The target is a phasin of the TIGR01841 family from a Geminicoccaceae bacterium, or possibly one domain of that protein. Its binding site lay along two helical stretches, where methionines, valines, isoleucines, alanines and a phenylalanine mingled with glutamines and asparagines.

Target sequence: MATKPVTPKFTMPKFNADAIVAMQKANIDTFVQAQTVMLDAAQAISKLQYGWVADSLKAFETVLDGNVTAKKPEEFMADAKAAAEKAVQVAKQEFDLGVKAQNEVADLVSKRVTANIEEVKALAS

The starting binder was a 70-residue miniprotein with three helices: NILAEILKSQFAFALEKQEEALEELEEESEDGEESSEKVQALKILISLNKAVPNDDRFQKNMDILESIDQ

Folding the sequences together gives this model.
């Protein structure tokens, strides 16, 4: 695979250029890993959404098949409350997945930034 | 896409913190030659990090993430 040098015009100082290359490789790997965390979260949220839609359509299909005439008013009210509670539960689960992913990414990025600074400060010590 | 925007914000935060560290090292470099080499190393690293969006692997993953419906 032909490499695209990111900055071929830079002049490396007398310090260890291999250390700079290693740090940049680790930085790119961290950024890609953060993207993967977000992709996994997006997929998990999509799966929850599809499951909830599928369950809702199945429940609606049962209503259309005429089971309505067998239910008392209090049963309809209980069903509506359960559906509303399920919608809130699904929304909370989706929100929690997003927050978890955001926290994981923030942790990855913060740790790499700290390591970068420490690694640079350790050069020529 | 909220997830993509959060990710972009975290990458911008990382660059900001590296630039803050550079400013601190630049203040120290006036006192020593060794600090000047660290300043040069960090400048190179920041410049390389600013080019990450041009990386094929990074851009492919960002495109996929932005294509996902919420």
């Amino acid at each position: 695979m032909a490499t695209k040098p990111v900055t071929p015009k830079f002049t490396m100082p007398k310090f260890n250029a291999d250390a700079i290359v290693a740090m940049q490789k680790a930085n790119i790997d961290t950024f890609v890993q953060a993207q993967t965390v977000m992709l996994d979260a997006a997929q998990a949220i999509s799966k929850l959404q599809y499951g909830w839609v599928a369950d809702s359509l199945k429940a609606f299909e049962t209503v259309l098949d005429g089971n309505v005439t067998a239910k008392k008013p209090e049963e309809f009210m209980a069903d509506a409350k359960a559906a509303a509670e399920k919608a809130v539960q699904v929304a909370k689960q989706e929100f929690d997945l997003g927050v978890k992913a955001q926290n994981e990414v923030a942790d990855l990025v913060s740790k790499r930034v700290t390591a970068n600074i420490e690694e640079v400060k350790a050069l020529a010590s | 896409n909220i997830l993509a925007e959060i990710l972009k914000s975290q990458f911008a935060f990382a660059l900001e913190k590296q630039e803050e560290a550079l400013e601190e090292l630049e203040e120290e470099s006036e006192d020593g030659e060794e600090s000047s080499e660290k300043v040069q190393a960090l400048k190179i690293l920041i410049s390389l990090n600013k080019a990450v969006p041009n990386d094929d692997r990074f851009q492919k993953n960002m495109d996929i993430l932005e294509s996902i419906d919420q």

All structures and outcomes here were computed, and none was measured in an experiment. Each variant was built on the running best and compared with it, beginning with the starting design. Changes always refer to binder residues.

For this binder, A41E with R57H was predicted to hinder binding severely. No reliable complex emerged. A41, in the second helix, had rested against the target's F15, while R57, in the third, had no consistent partner. A charged glutamate may have been a poor fit beside an aromatic ring, though the two changes were not separated.

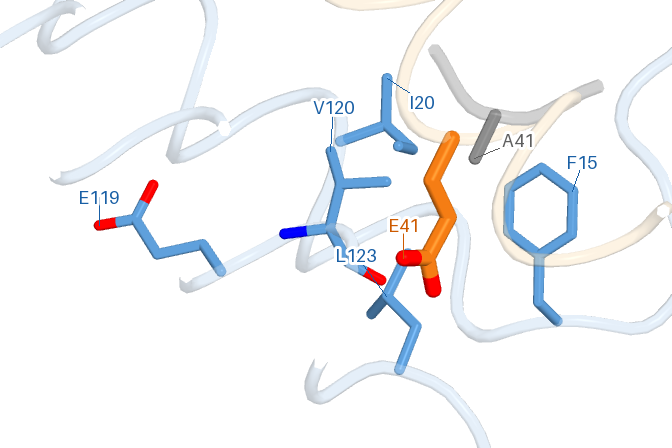
A41E laid onto the earlier pose near target F15, I20 and V120, with the old side chain gray, the new one orange and target residues blue. Each close-up shows one of several predicted models, with close polar atoms joined by dashes; the description keeps to bonds found in a majority of the models.

The bottom line on A14L, A51V and F58T was much poorer predicted binding. The variant had no dependable placement on the target. Neither alanine had contributed much contact, but F58, in the third helix, had lain against target F31 and Q35. Threonine probably could not cover the same surface, although either enlarged alanine might also have interfered.

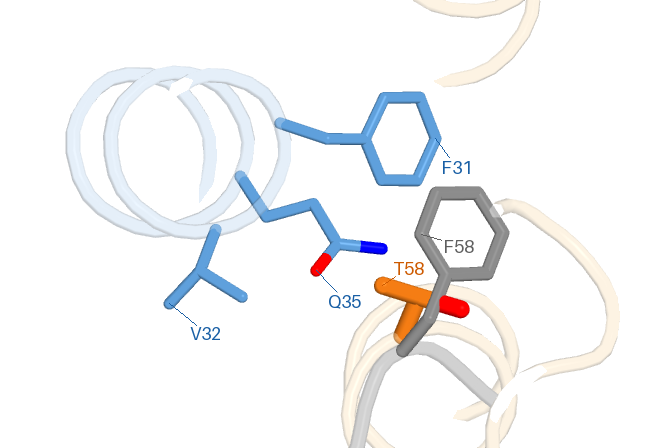
F58T with target F31, V32 and Q35.

Following L3K, I44N and I68W, the modelled complex showed badly impaired binding. Its arrangement was too uncertain to read. Previously, L3 had met target M38, A41 and A42, I44 had met M12, and I68, in the tail, had met A42. Three nonpolar contacts were thus handed to a charge, an amide and a bulky ring, any of which could have been unwelcome.

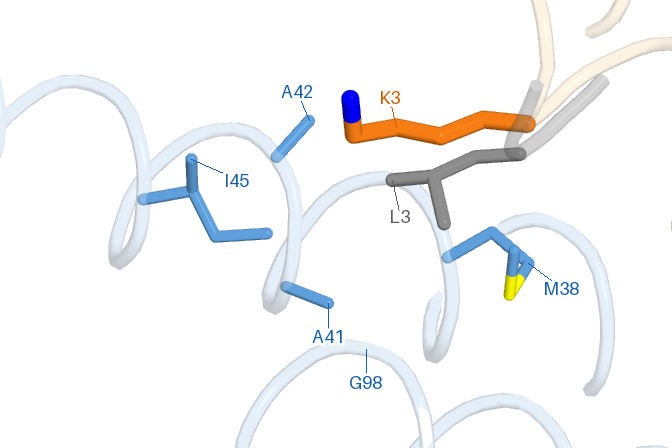
L3K with target M38, A41, A42 and I45.

The predicted consequence of L7K with E37H was greatly weakened binding. No convincing binding arrangement was found. L7, in the first helix, had sat among target A34, Q35, M38 and V105, whereas E37 only grazed the target. Burying a lysine's charge in that mostly greasy patch seems the likelier problem.

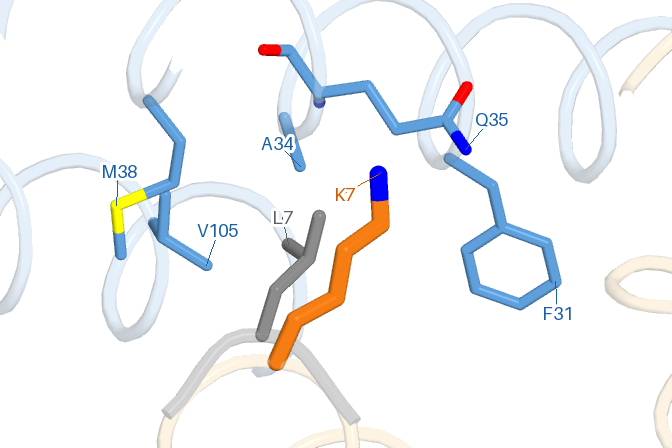
L7K laid onto the earlier pose among target A34, Q35, M38 and V105.

Carrying E34A, L45Y and L48V, the design was expected to be a far weaker binder than the running best. It could not be placed with confidence. These second-helix residues had touched target A124, M23 and Q24, respectively. Tyrosine may have crowded its position while the two shorter side chains fell short of their partners, but the blame could not be divided.

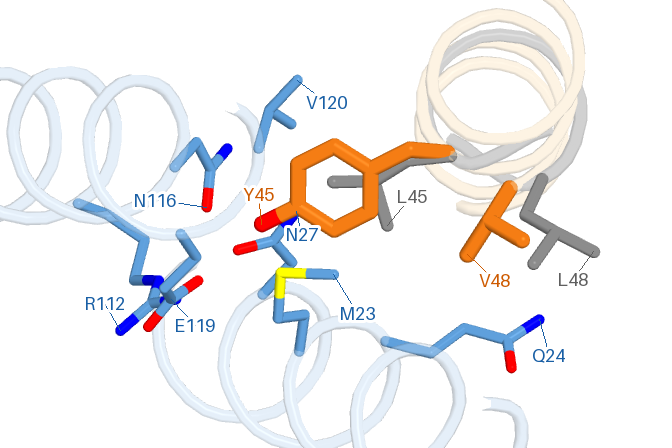
L45Y and L48V with target M23, Q24, N27 and N116.

A14K with L65N came out as probably much looser than the running best in the prediction. The complex was again ill-defined. A14 had only brushed target V109 and V113, and L65, in the third helix, had leaned on M38 and L39. Both changes put polar groups against nonpolar surface, where they would plausibly lose water without gaining a partner.

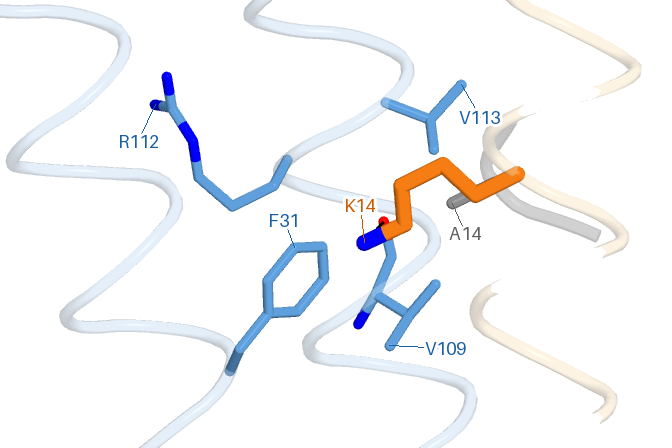
A14K with target F31, V109, R112 and V113.

For this binder, Q10I was predicted to help binding greatly. The glutamine, in the first helix, had lain against target V105 and A106. Isoleucine kept both and reached V109, while the neighbouring binder residue F11 picked up target Q35. A branched hydrocarbon probably suited this strip of valines and alanine better than an amide did. This variant became the running best.

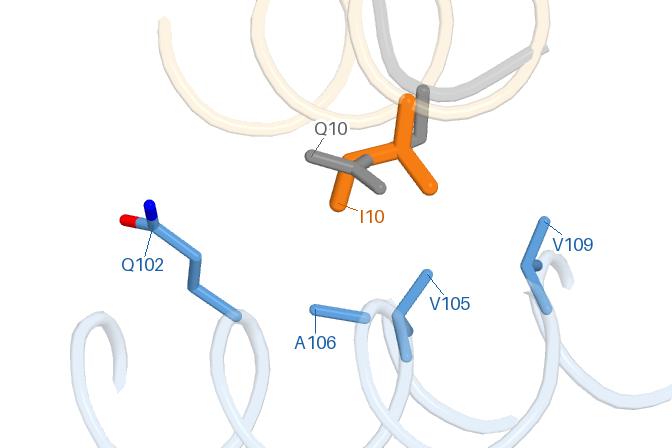
Q10I with target Q102, V105, A106 and V109.

For L45I, the bottom line was poorer predicted binding. In the running best, L45 touched target I20, M23 and Q24, and isoleucine held only the first two. The residues are equally large but branch at different points, so the loss may have reflected a difference in fit within this particular pose. Leucine stayed.

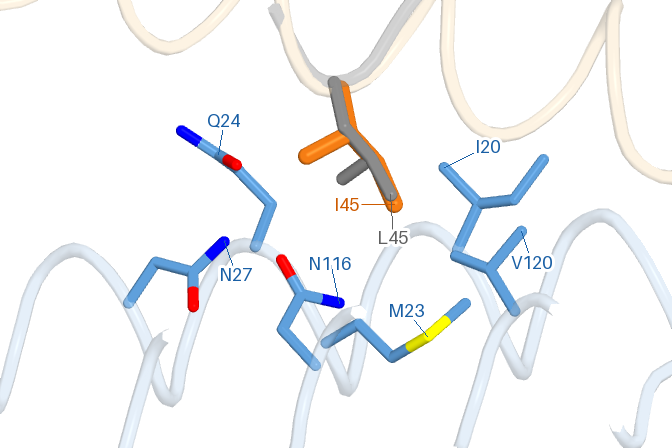
L45I with target I20, M23, Q24 and N116.

Following E37M and L45A, the modelled complex showed sharply impaired binding. Position 37 traded a hydrogen bond to target N16 for contact with A124. Alanine at 45 gave up I20, M23 and Q24 and barely reached N116 and V120. A few contacts appeared elsewhere, but the binder's K38 also lost its hydrogen bond to the backbone of target K121. An underfilled position 45 and the missing polar links could both have contributed.

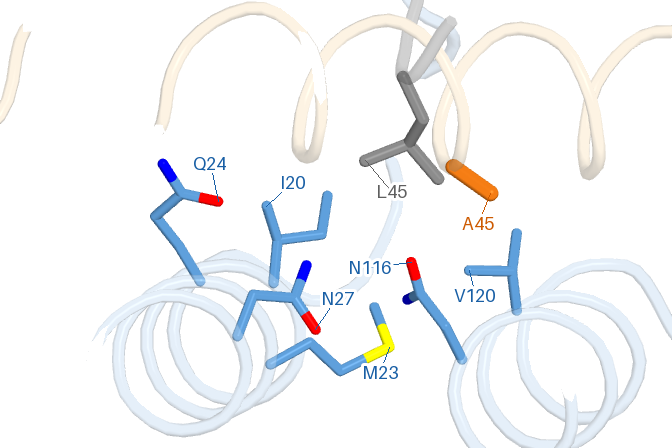
L45A with target I20, M23, Q24, N116 and V120.

The computed consequence of F58R was drastically weakened binding. This change alone left the binder without a credible placement. F58 had pressed against target Q35 and hydrogen-bonded to it through its own backbone. Arginine has the same backbone groups, so the ring probably mattered, perhaps by seating the third helix. That would also fit the earlier result with threonine.

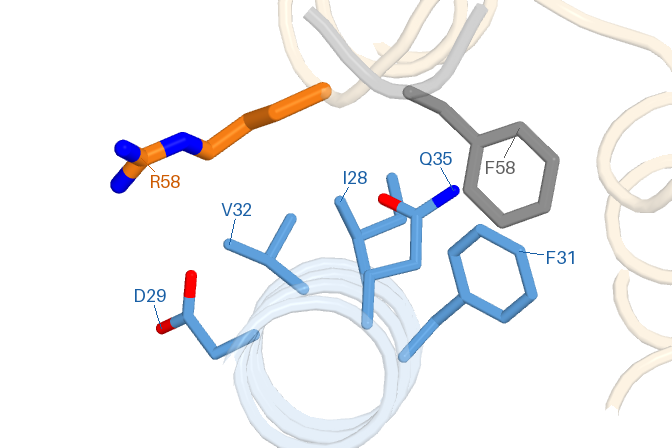
F58R with target I28, F31, V32 and Q35.

Carrying E37L, the design was predicted to bind far more weakly than the running best. Leucine touched target F15 but could not replace the glutamate's hydrogen bond to N16. Nearby, binder L45 lost target Q24, and binder N49 switched its hydrogen bond from Q24 to N27. As with methionine, extra grease at 37 apparently did not make up for the polar side chain.

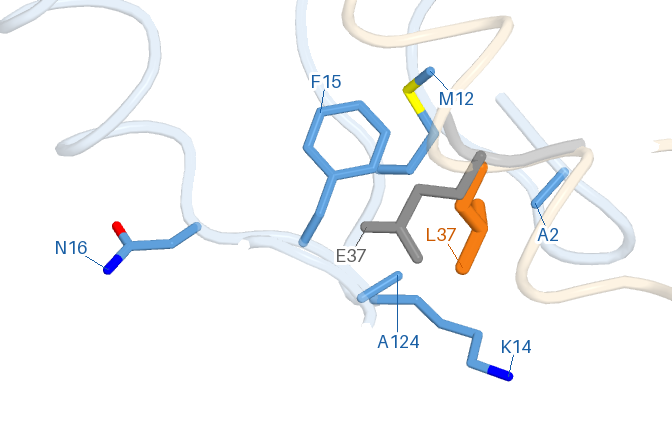
E37L with target M12, F15, N16 and A124.

K38E registered as probably looser than the running best in the model. The lysine, in the second helix, had lain along target K121 and donated a hydrogen bond to its backbone. Glutamate touched V120 and A124 instead. A carboxylate cannot donate that bond, and negative charge is generally unwelcome near the C-terminal end of a helix, either of which might explain the decline.

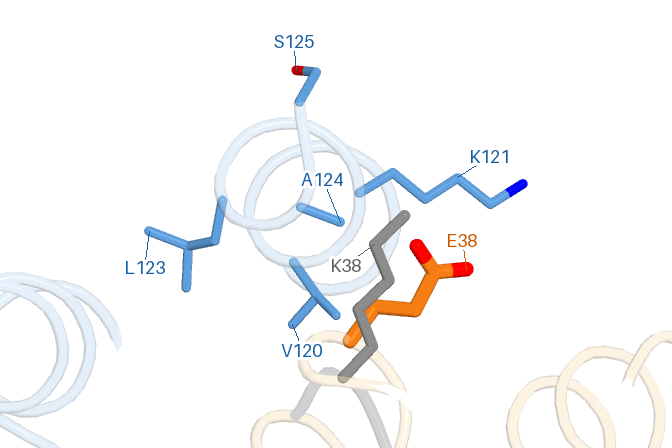
K38E with target V120, K121, A124 and S125.

For this binder, L7F with Q70V was predicted to help binding. Phenylalanine kept the leucine's contacts with target A34, Q35 and M38 and added V105, which L7 no longer touched in the running best. At the binder's tip, Q70 had only skimmed target A42 and S46, whereas valine settled against A42 and I45. Both changes plausibly improved nonpolar coverage, so neither could take sole credit. The pair was carried into the new running best.

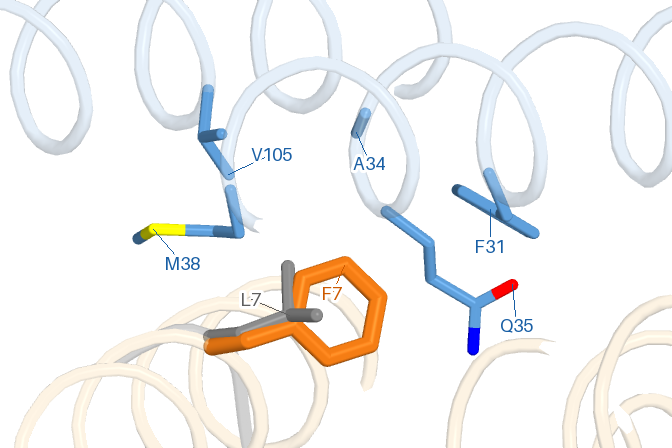
L7F with target F31, A34, Q35, M38 and V105.

With E37D, L65V and I68R, the bottom line was far poorer predicted binding. No trustworthy complex formed. E37 by now only grazed target A124, but L65 had covered M38 and L39, and I68 had covered A42. Shortening one nonpolar side chain and charging the other may have loosened the binder's C-terminal end, though a role for the aspartate could not be excluded.

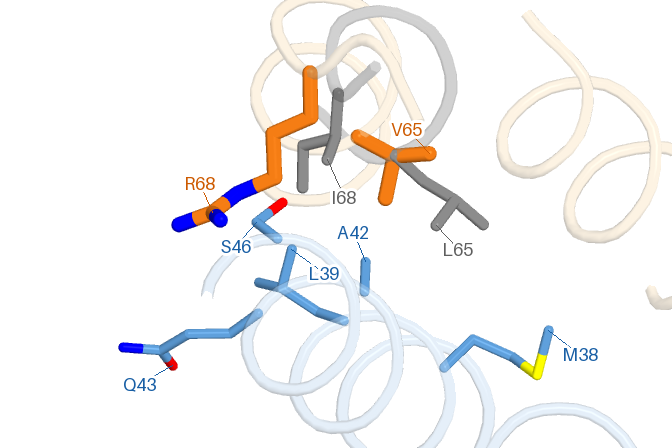
L65V and I68R with target M38, L39, A42 and Q43.

Following I10A, the modelled complex showed impaired binding. Isoleucine had covered target V105, A106 and V109, while alanine scarcely reached the two valines. The binder's F7 also slipped off M38 and V105 and onto F31. Together with the glutamine comparison, this suggested that position 10 needed bulk as well as nonpolar character.

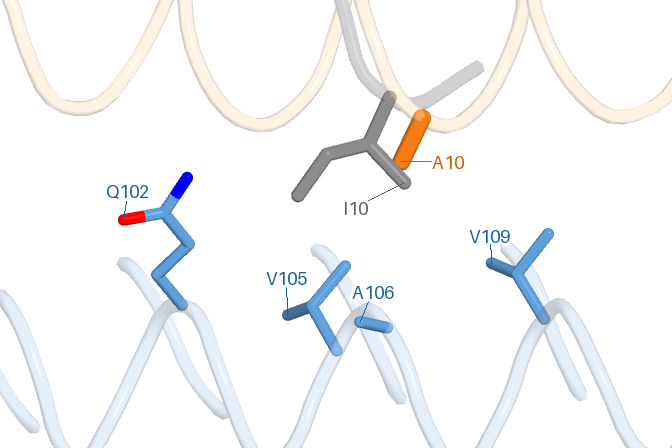
I10A with target V105, A106 and V109.

The expected consequence of L3I, Q18F and A21L was greatly weakened binding. All three lay in the first helix. I3 kept target M38 and A42 but lost A41, and L21 touched I117 just as alanine had. F18 spread over V113, N116 and I117 but forfeited the glutamine's hydrogen bond to N116. Binder F7 and I10 each lost a partner too, hinting that the added bulk had nudged the helix.

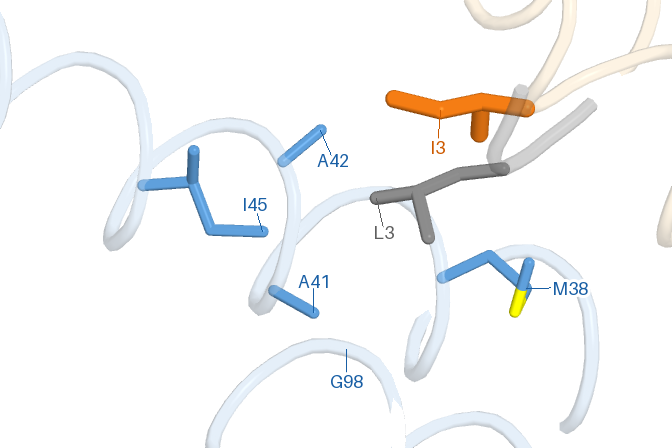
L3I with target M38, A41, A42 and I45.

Carrying I6A, L45I and I64S, the design was predicted to be a stronger binder than the running best. A6 kept target Q102 and let go of M38, while S64 still touched L39. L45 had by then been touching only M23, and isoleucine reached I20, M23 and N116. New hydrogen bonds also joined binder Q18 to the backbone of target V113, and binder N61 to T36 and the backbone of V32.

Since L45I alone had been unfavourable earlier, its effect may have depended on its surroundings, or the other changes may have outweighed it. Perhaps the smaller side chains let the helices settle closer. All three changes passed into the running best.

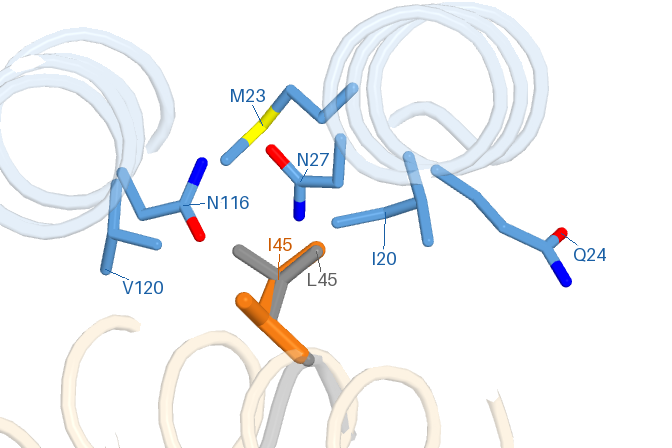
L45I with target I20, M23, Q24 and N116.

A21M, V52E and R57K together were predicted to make binding far looser than in the running best. The binder's placement became uncertain. A21 had faced target I117, V52 had rested on F31, and R57 had formed a salt bridge with D29. Lysine could in principle keep that bridge, so a charge against F31 or crowding at I117 seemed likelier causes.

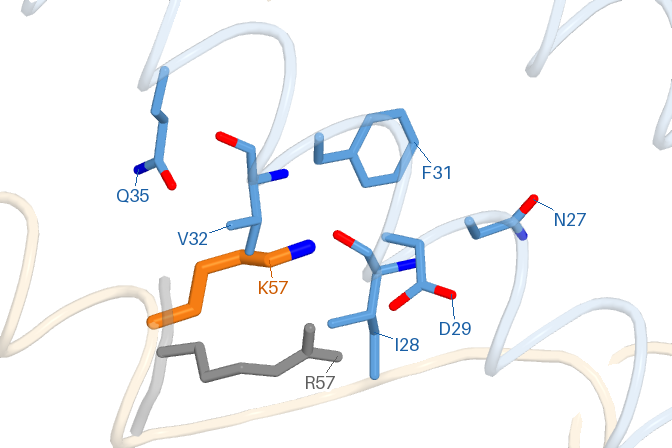
R57K laid onto the earlier pose near target I28, D29 and V32.

For this binder, Q18V was predicted to hinder binding. Valine still touched target V113 and N116 but could not make the glutamine's hydrogen bonds to the backbone of the first and to the second. New contacts from binder L22, L25 and I44 came with losses at F7, I10 and A14. As in the phenylalanine variant, a nonpolar side chain apparently could not stand in for the amide.

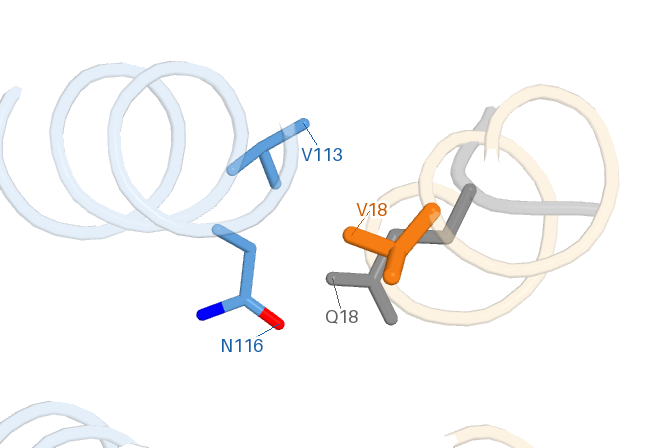
Q18V with target V113 and N116.

The best design overall therefore carried I6A, L7F, Q10I, L45I, I64S and Q70V. It had a confidently modelled interface and was predicted to bind far better than the starting design.

Final sequence: NILAEAFKSIFAFALEKQEEALEELEEESEDGEESSEKVQALKIIISLNKAVPNDDRFQKNMDSLESIDV

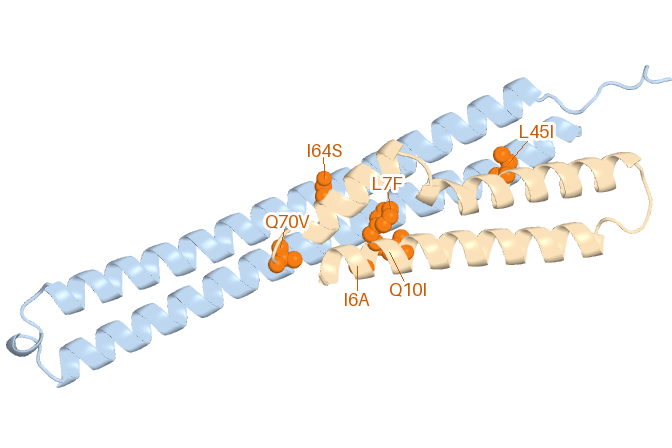
The final complex, with the target pale blue, the binder pale orange and the side chains that differ from the start as orange spheres.

For this target, the predictions favored well-fitted nonpolar side chains on all three binder helices. The clearest cases were isoleucine at 10, against target V105, A106 and V109, and phenylalanine at 58, against F31 and Q35. Changes made in groups gave weaker support for leucine at 3 and 65 and phenylalanine at 7 around target M38, and for nonpolar residues at 52, 68 and 70. Position 45, facing target I20 and M23, took leucine or isoleucine depending on context, and small residues were accepted at 6 and 64.

The predictions also favored keeping certain polar side chains: glutamine at 18 for its hydrogen bonds to target V113 and N116, lysine at 38 beside K121, and glutamate at 37, although its own contact varied between models. They argued against replacing these with grease or an opposite charge, against shrinking the side chain at 10, and against putting charges on the target's nonpolar patches.